# Shaping a nanobody against the KH-like domain of Der

The nanobody covers a strand surface, a helix and nearby loops on the KH-like domain of the GTPase Der from Thermodesulfovibrio yellowstonii. The strands offer valines and aromatic rings alongside lysines, while the helix presents small polar side chains.

Target sequence: KRVSTSELNRLFSEKLKDVIMSSHGKELKFYYITQVNVAPPTFVVFVNDQSAVKQHHIKFIEKLLRETFHFKFSPINIKIKQRK

Starting nanobody: QVQLQESGGGLVQAGGSLRLSCAASGTTATILLMGWYRQAPGKEREFVAAISKDGDAMYADSVKGRFTISRDNAKNTVYLQMNSLKPEDTAVYYCAVDTYDARTDELDDYWGQGTQVTVSS

Predicted structure:
Amino acid sequence: KRVSTSELNRLFSEKLKDVIMSSHGKELKFYYITQVNVAPPTFVVFVNDQSAVKQHHIKFIEKLLRETFHFKFSPINIKIKQRK
Amino acid sequence: QVQLQESGGGLVQAGGSLRLSCAASGTTATILLMGWYRQAPGKEREFVAAISKDGDAMYADSVKGRFTISRDNAKNTVYLQMNSLKPEDTAVYYCAVDTYDARTDELDDYWGQGTQVTVSS
């Protein structure tokens, strides 16, 4: 299953702007998400600070994708890339 | 190893226009984002614009409405149309691309050598 980049970034804008904070005192910003593979579904998330990304941030994104786009039983790969 | 060829910089009067181009070659990886950053003397490099392979464009607030980014996927080339240029837009503009290689499952980024844009008042 493939999800369009525009749908992914709309979801990010609506759900991630207000929820995600860095656990070590720096603000974590999510700039952009895109799907790069379908088997398994693999997503690249661009952030300001890769070291600020913790497992609970990744699990939150995974849950959001599963619930919104119906990946409930598929493994989902989430990769983090730093840009800034 | 991606190779980036930038062109289109130069000197222009305020209010004028320039179009930057950057062609990427030398890779079979998927080019996820293509875009532009700029660095003025004595300042940190800042984001200008980027465009995904699906055509979703992103802009810094300082250029929104004046700059338009576009991409030709067949040529792996990104363009930045810069209109209504101001002296504050003077900087070295760097092409940047982000890649994903499905064979190695690796993400990489590549940067051009930069092209000077000078806007005279």

All structures and outcomes here come from computational prediction rather than measurement, so real binding may differ. Numbering is sequential along each chain and follows no antibody scheme. Substitutions are always in the nanobody, and target residues are labelled as such.

## The strand surface and its basic edge

Round 1 combines D98W, D105W and L107V in CDR3. D98 lies against target F46 and forms a salt bridge with target R83, D105 pairs with target K79, and L107 rests on target V44 and K81. The set is predicted to be damaging and is dropped. No reliable binding pose emerges, perhaps because two charge pairs are traded for bulky rings.

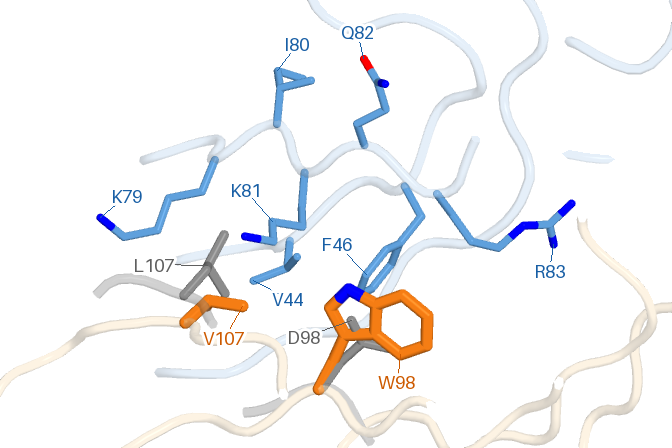
D98W and L107V near target V44, F46, K81 and R83, with old side chains in gray, new ones in orange and target residues in blue. The close-ups each come from a single predicted structure, whose polar contacts are dashed; the discussion ignores those that don't recur across predictions.

Round 2 brings L32Y, A102V and D105N. In CDR1, L32 touches target V36 and V44. In CDR3, A102 has no steady partner and D105 pairs with target K79. These substitutions are expected to enhance affinity, and the variant becomes the working design, the baseline for comparison.

Binder Y32 keeps both valine contacts and adds target T34 and F46. V102 grazes target N37, which binder Y100 now also touches, and N105 makes a backbone hydrogen bond with target K79. Binder S52 loses its hydrogen bond to target Y32, while K53 no longer sits close to the like-charged target R2. Wider coverage by the tyrosine is a plausible reason for the gain, though its share cannot be isolated.

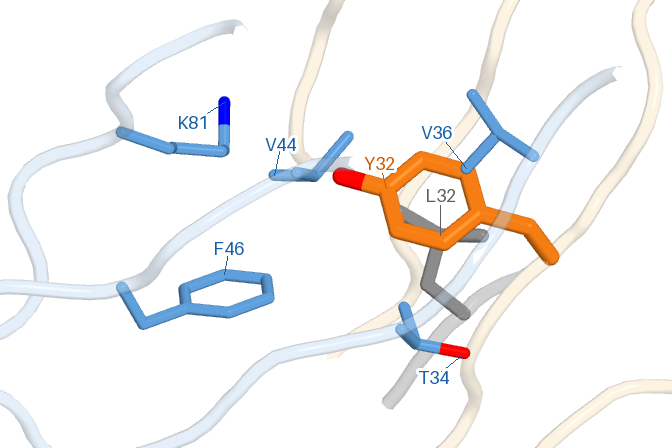
L32Y beside target T34, V36, V44 and F46.

Round 3 tests Y32W, Y100G and D109L. Binder Y32 spans the strands, Y100 contacts target V36, N37 and K79, and D109 in CDR3 forms a salt bridge with target K81. The combination is predicted to destabilize the complex severely, and the nanobody cannot be placed with confidence. Losing a ring and a charge pair may be responsible, or tryptophan may crowd the strands.

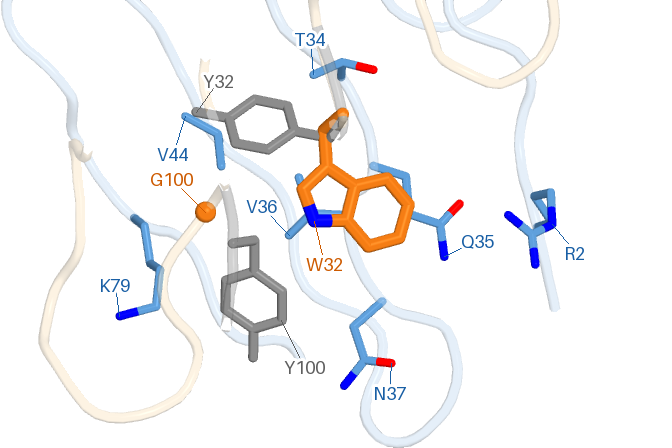
Y32W and Y100G, laid onto the earlier pose, near target T34, V36, N37 and K79.

Round 4 introduces S52T, D98E and Y100R. S52 in CDR2 brushes target T5, Y32 and T34, D98 meets target F46 and R83, and Y100 reaches target V36, N37 and K79. The result is predicted to be strongly deleterious, with no dependable pose. Arginine could be repelled by target K79, and glutamate may carry its charge too far out.

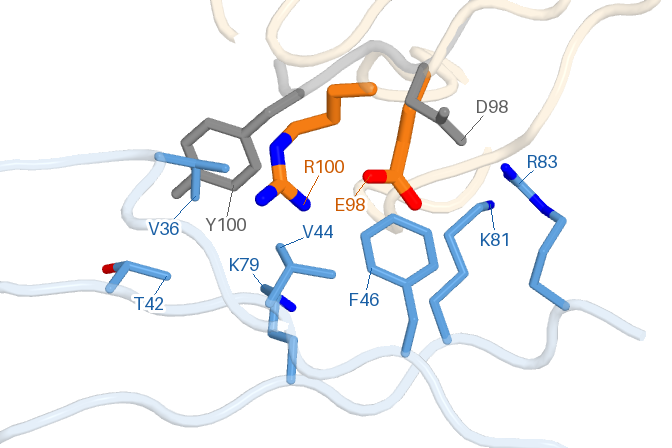
D98E and Y100R, laid onto the earlier pose, near target V36, F46, K79 and R83.

Round 5 makes Y32L, L33F and M58Y. Next to binder Y32 on the strands, L33 touches target Y32 and F46, while M58 in CDR2 touches target N9 and Y32. This is expected to reduce affinity greatly. F33 adds target T34 and Y58 hydrogen-bonds to target N9, but L32 holds only target V36, and Y100 slips off target N37 and K79. The new contacts apparently do not repay those lost.

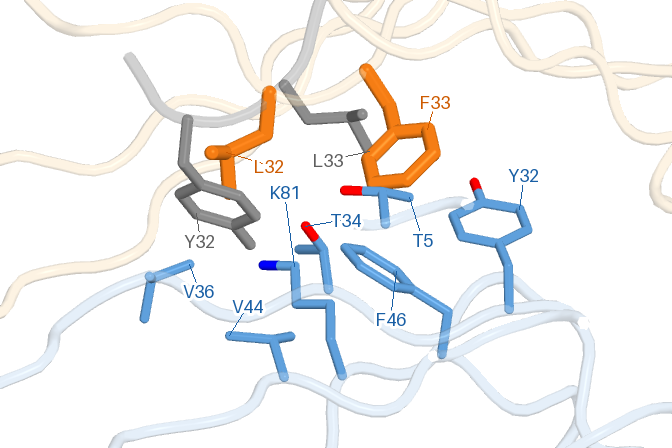
Y32L and L33F beside target Y32, T34, V36, V44 and F46.

Round 6 applies Y32F, A96G and Y100K. Both binder tyrosines lie against target V36 and its neighbors, whereas A96 in CDR3 has no steady target contact. The trio is predicted to diminish binding sharply, and its pose is uncertain. A lysine near target K79 is one possible cause, as are the missing hydroxyl at position 32 and a looser backbone at 96.

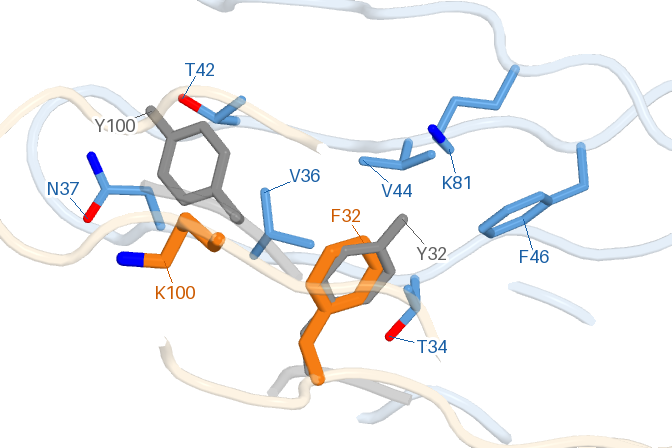
Y32F and Y100K near target T34, V36, N37 and V44.

## The helix and the strands beside it

Round 7 joins D54E and D56L in CDR2 with Y100W. D54 skims target R2, D56 rests on target T5 and hydrogen-bonds to its backbone, and Y100 covers target V36, N37 and K79. The substitutions are predicted to be highly damaging. Without a trustworthy pose the cause is unclear, although tryptophan may be too large for its site.

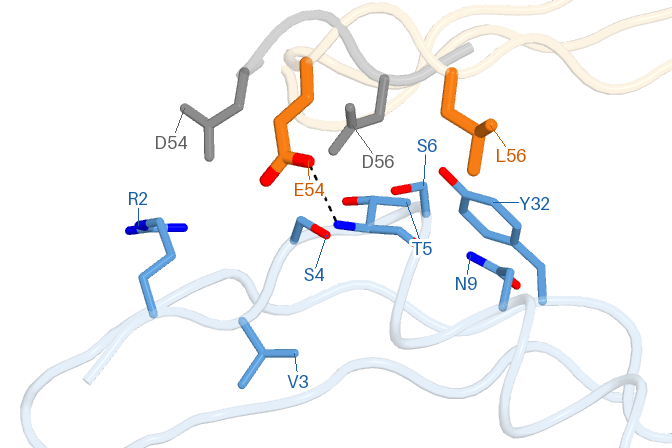
D56L and D54E near target R2, T5, S6 and N9.

Round 8 tries Y32L, D56I and D109E, changing the ring on the strands, the contact with target T5 and the partner of target K81. A large reduction in affinity is expected, and no convincing complex is modelled. Leucine probably covers less of the strands, and the longer acid may pair less well.

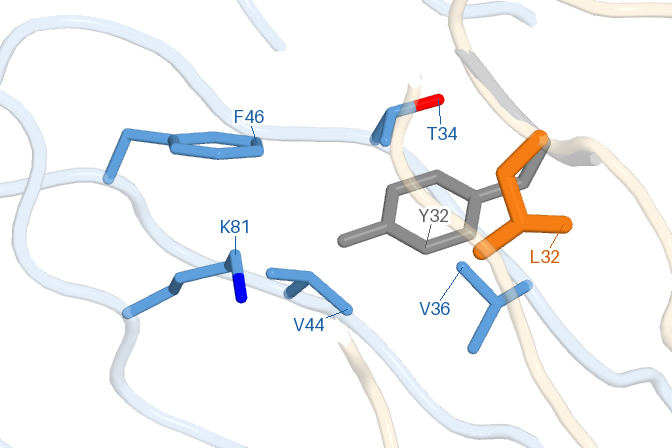
Y32L, laid onto the earlier pose, near target T34, V36, V44 and F46.

Round 9 groups Y32L with A57P and V102I. Binder Y32 touches target T34, V36, V44 and F46, A57 in CDR2 has no steady partner, and V102 grazes target N37. The group is predicted to be deleterious. L32 gives up target T34 and F46, while P57 makes no steady contact and I102 only faint ones. This supports a role for the tyrosine's reach without proving it.

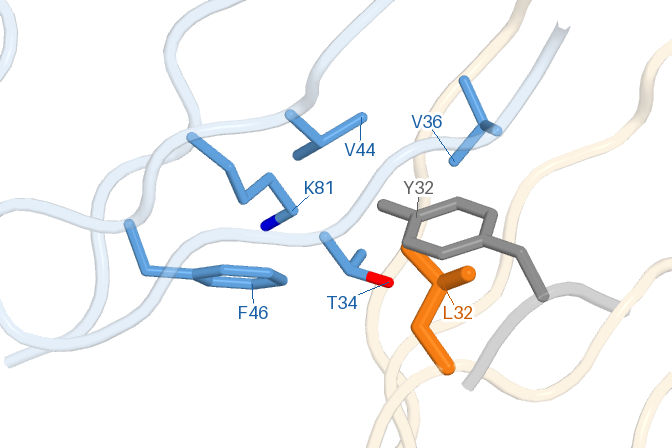
Y32L beside target T34, V36, V44 and F46.

Round 10 consists of S52K, Y100F and V102Y. S52 lightly meets target T5, Y32 and T34, Y100 lies on target V36, N37 and K79, and V102 just reaches target N37. Together they are predicted to destabilize the complex greatly, leaving the pose unresolved. Larger side chains may not fit at 52 and 102, or the Y100 hydroxyl may matter.

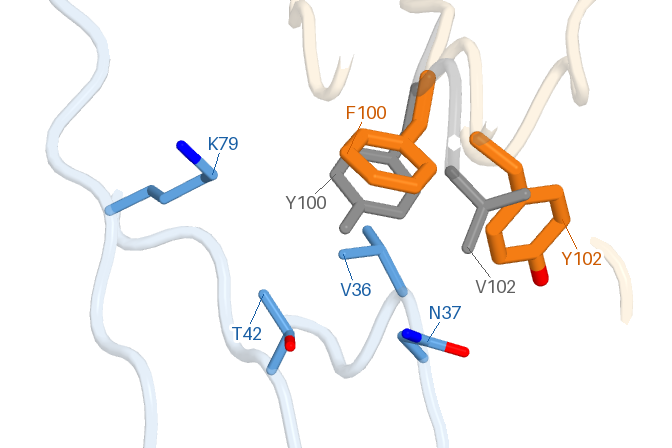
Y100F and V102Y, laid onto the earlier pose, near target V36, N37, T42 and K79.

Round 11 makes L107Y alone, replacing a leucine nestled against target V44, K79 and K81. It is predicted to be very damaging, so the working design is still that of round 2. No credible pose is found, which suggests that this spot has little room for a long, rigid ring with a polar tip.

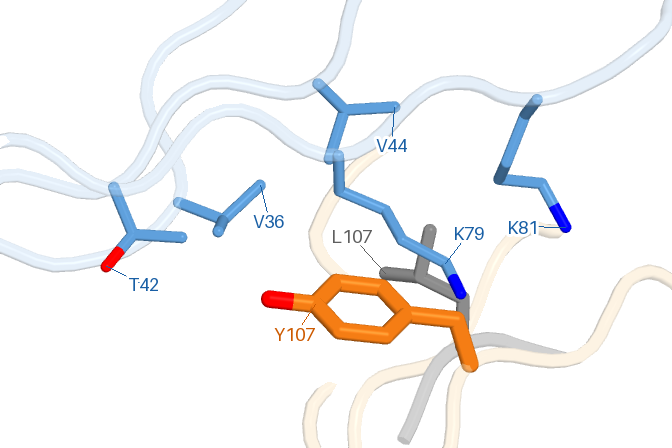
L107Y near target V44, K79 and K81.

Round 12 makes D56F alone, replacing the aspartate that hydrogen-bonds to the backbone of target T5. It is predicted to boost binding and enters the working design. F56 gives up that bond but lies against target T5, S6, N9 and Y32, while binder D98 loses contact with target F46. A broad, flat ring probably buries more of the helix surface. Leucine and isoleucine were tried here only with other substitutions, so their own effects remain unknown.

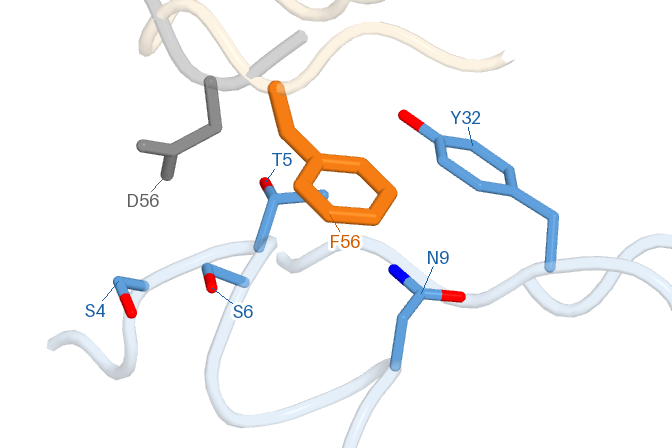
D56F beside target T5, S6, N9 and Y32.

## The CDR2 and CDR3 flanks

Round 13 combines S52G, Y100R and D109M. S52 now rests on target T5, Y100 on target V36, N37, T42 and K79, and D109 pairs with target K81. The variant is predicted to diminish binding severely and has no reliable pose. Adding a positive charge while removing a negative one likely suits this lysine-rich edge poorly.

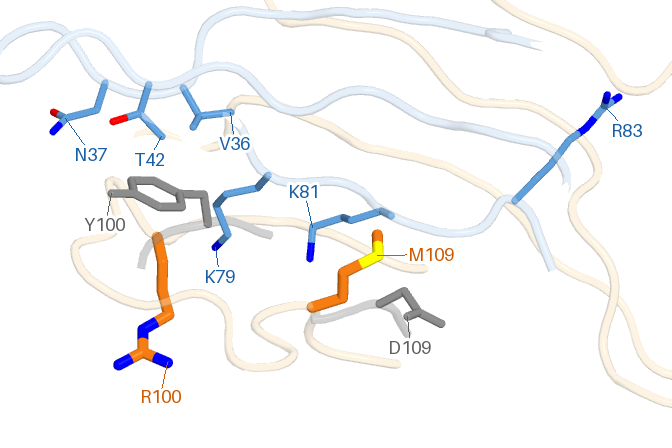
Y100R and D109M near target V36, N37, K79 and K81.

Round 14 introduces L33W, F56R and D98G. L33 touches target Y32 and F46, F56 covers the helix, and D98 bridges to target K81 and R83. These are expected to reduce affinity markedly. W33 contacts target F46 and K81, and R56 makes a backbone hydrogen bond with target Y32 but loses target S6. G98 has no steady partner, and framework Y37 lets go of target R83. A weaker hold on the basic edge may explain much of the loss.

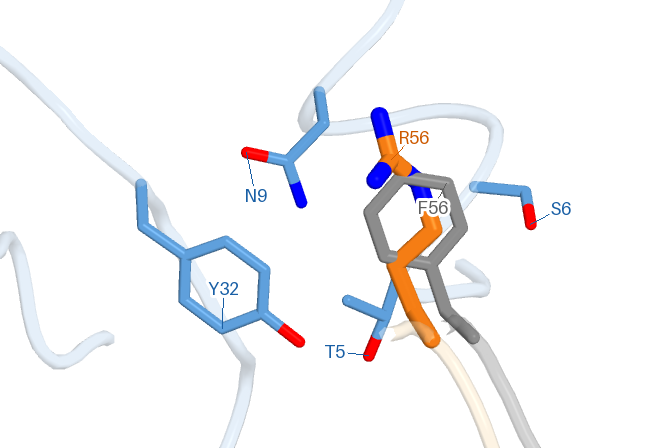
F56R beside target T5, S6, N9 and Y32.

Round 15 alters CDR2 with K53L, A57P and M58F. Neither K53 nor A57 has a steady target contact, and M58 touches target Y32. The set is predicted to be advantageous and is carried forward.

F58 reaches target T5 and N9 as well as target Y32, while L53 and P57 still lack partners. Binder S52 gains a hydrogen bond to target T5, and framework Y37 and F47 pick up target K84 and R83, respectively. Some contacts go, including the hydrogen bond from binder Y37 to target R83. The new ring may fill space beside the helix, though effects of the other two substitutions on charge or loop shape could contribute.

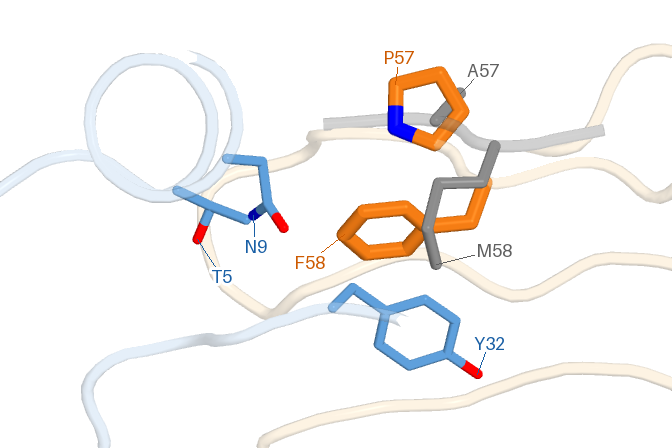
M58F and A57P with target T5, N9 and Y32.

Round 16 tests D54L, D98V and D108G. D54 now hydrogen-bonds to the side chain and backbone of target T5, D98 touches target F46 and pairs with target K81, and D108 in CDR3 makes a backbone hydrogen bond with that lysine. The substitutions are predicted to be strongly deleterious and are discarded. The pose is uncertain, possibly because polar anchors on both flanks disappear together.

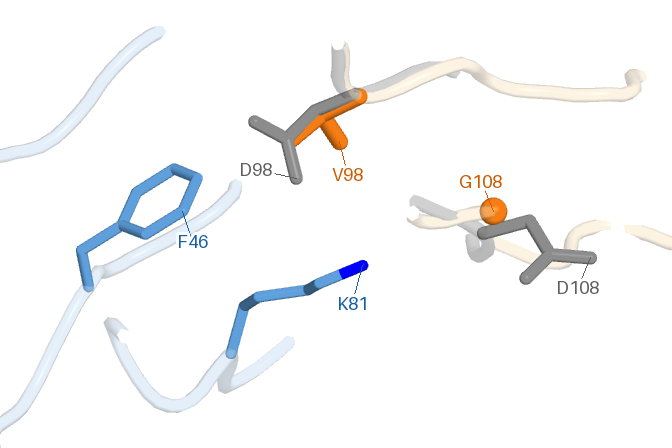
D98V and D108G, laid onto the earlier pose, near target F46 and K81.

## The whole interface

The best design is that of round 15, which carries L32Y, K53L, D56F, A57P, M58F, A102V and D105N. Its interface is modelled with confidence, and the substitutions together are predicted to be highly beneficial relative to the start.

Final nanobody: QVQLQESGGGLVQAGGSLRLSCAASGTTATIYLMGWYRQAPGKEREFVAAISLDGFPFYADSVKGRFTISRDNAKNTVYLQMNSLKPEDTAVYYCAVDTYDVRTNELDDYWGQGTQVTVSS

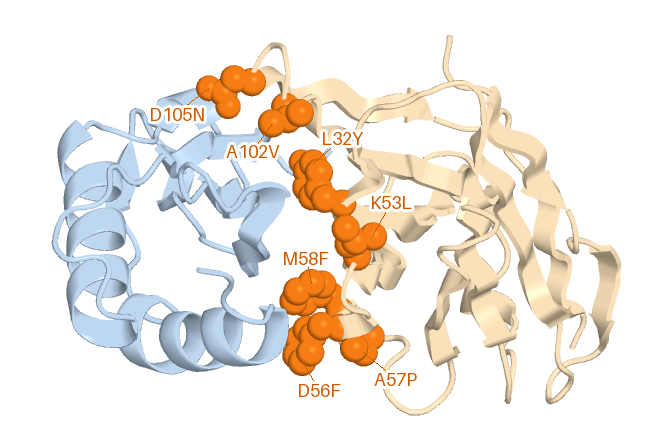
The final complex, with the target in pale blue, the nanobody in pale orange and side chains that differ from the start as orange spheres.

On the strands, the predictions favor a tyrosine at binder position 32 across target T34, V36, V44 and F46, another at 100 against target V36 and N37, and leucines at 33 and 107. At the helix they favor phenylalanines at binder positions 56 and 58, with S52 and D54 hydrogen-bonding to target T5. Along the basic edge they favor aspartates at binder positions 98 and 109 for salt bridges, backbone hydrogen bonds at 105 and 108, and the framework rings Y37, F47 and W111 against target R83 or K84.

The predictions argue against tyrosine at binder position 107. They also disfavor every tested combination that replaces binder Y32, Y100, D98 or D109, even conservatively, although none of those replacements is tested alone. Overall, they favor broad aromatic contact on the helix and strands, with the acids kept and no added positive charge near the target's lysines.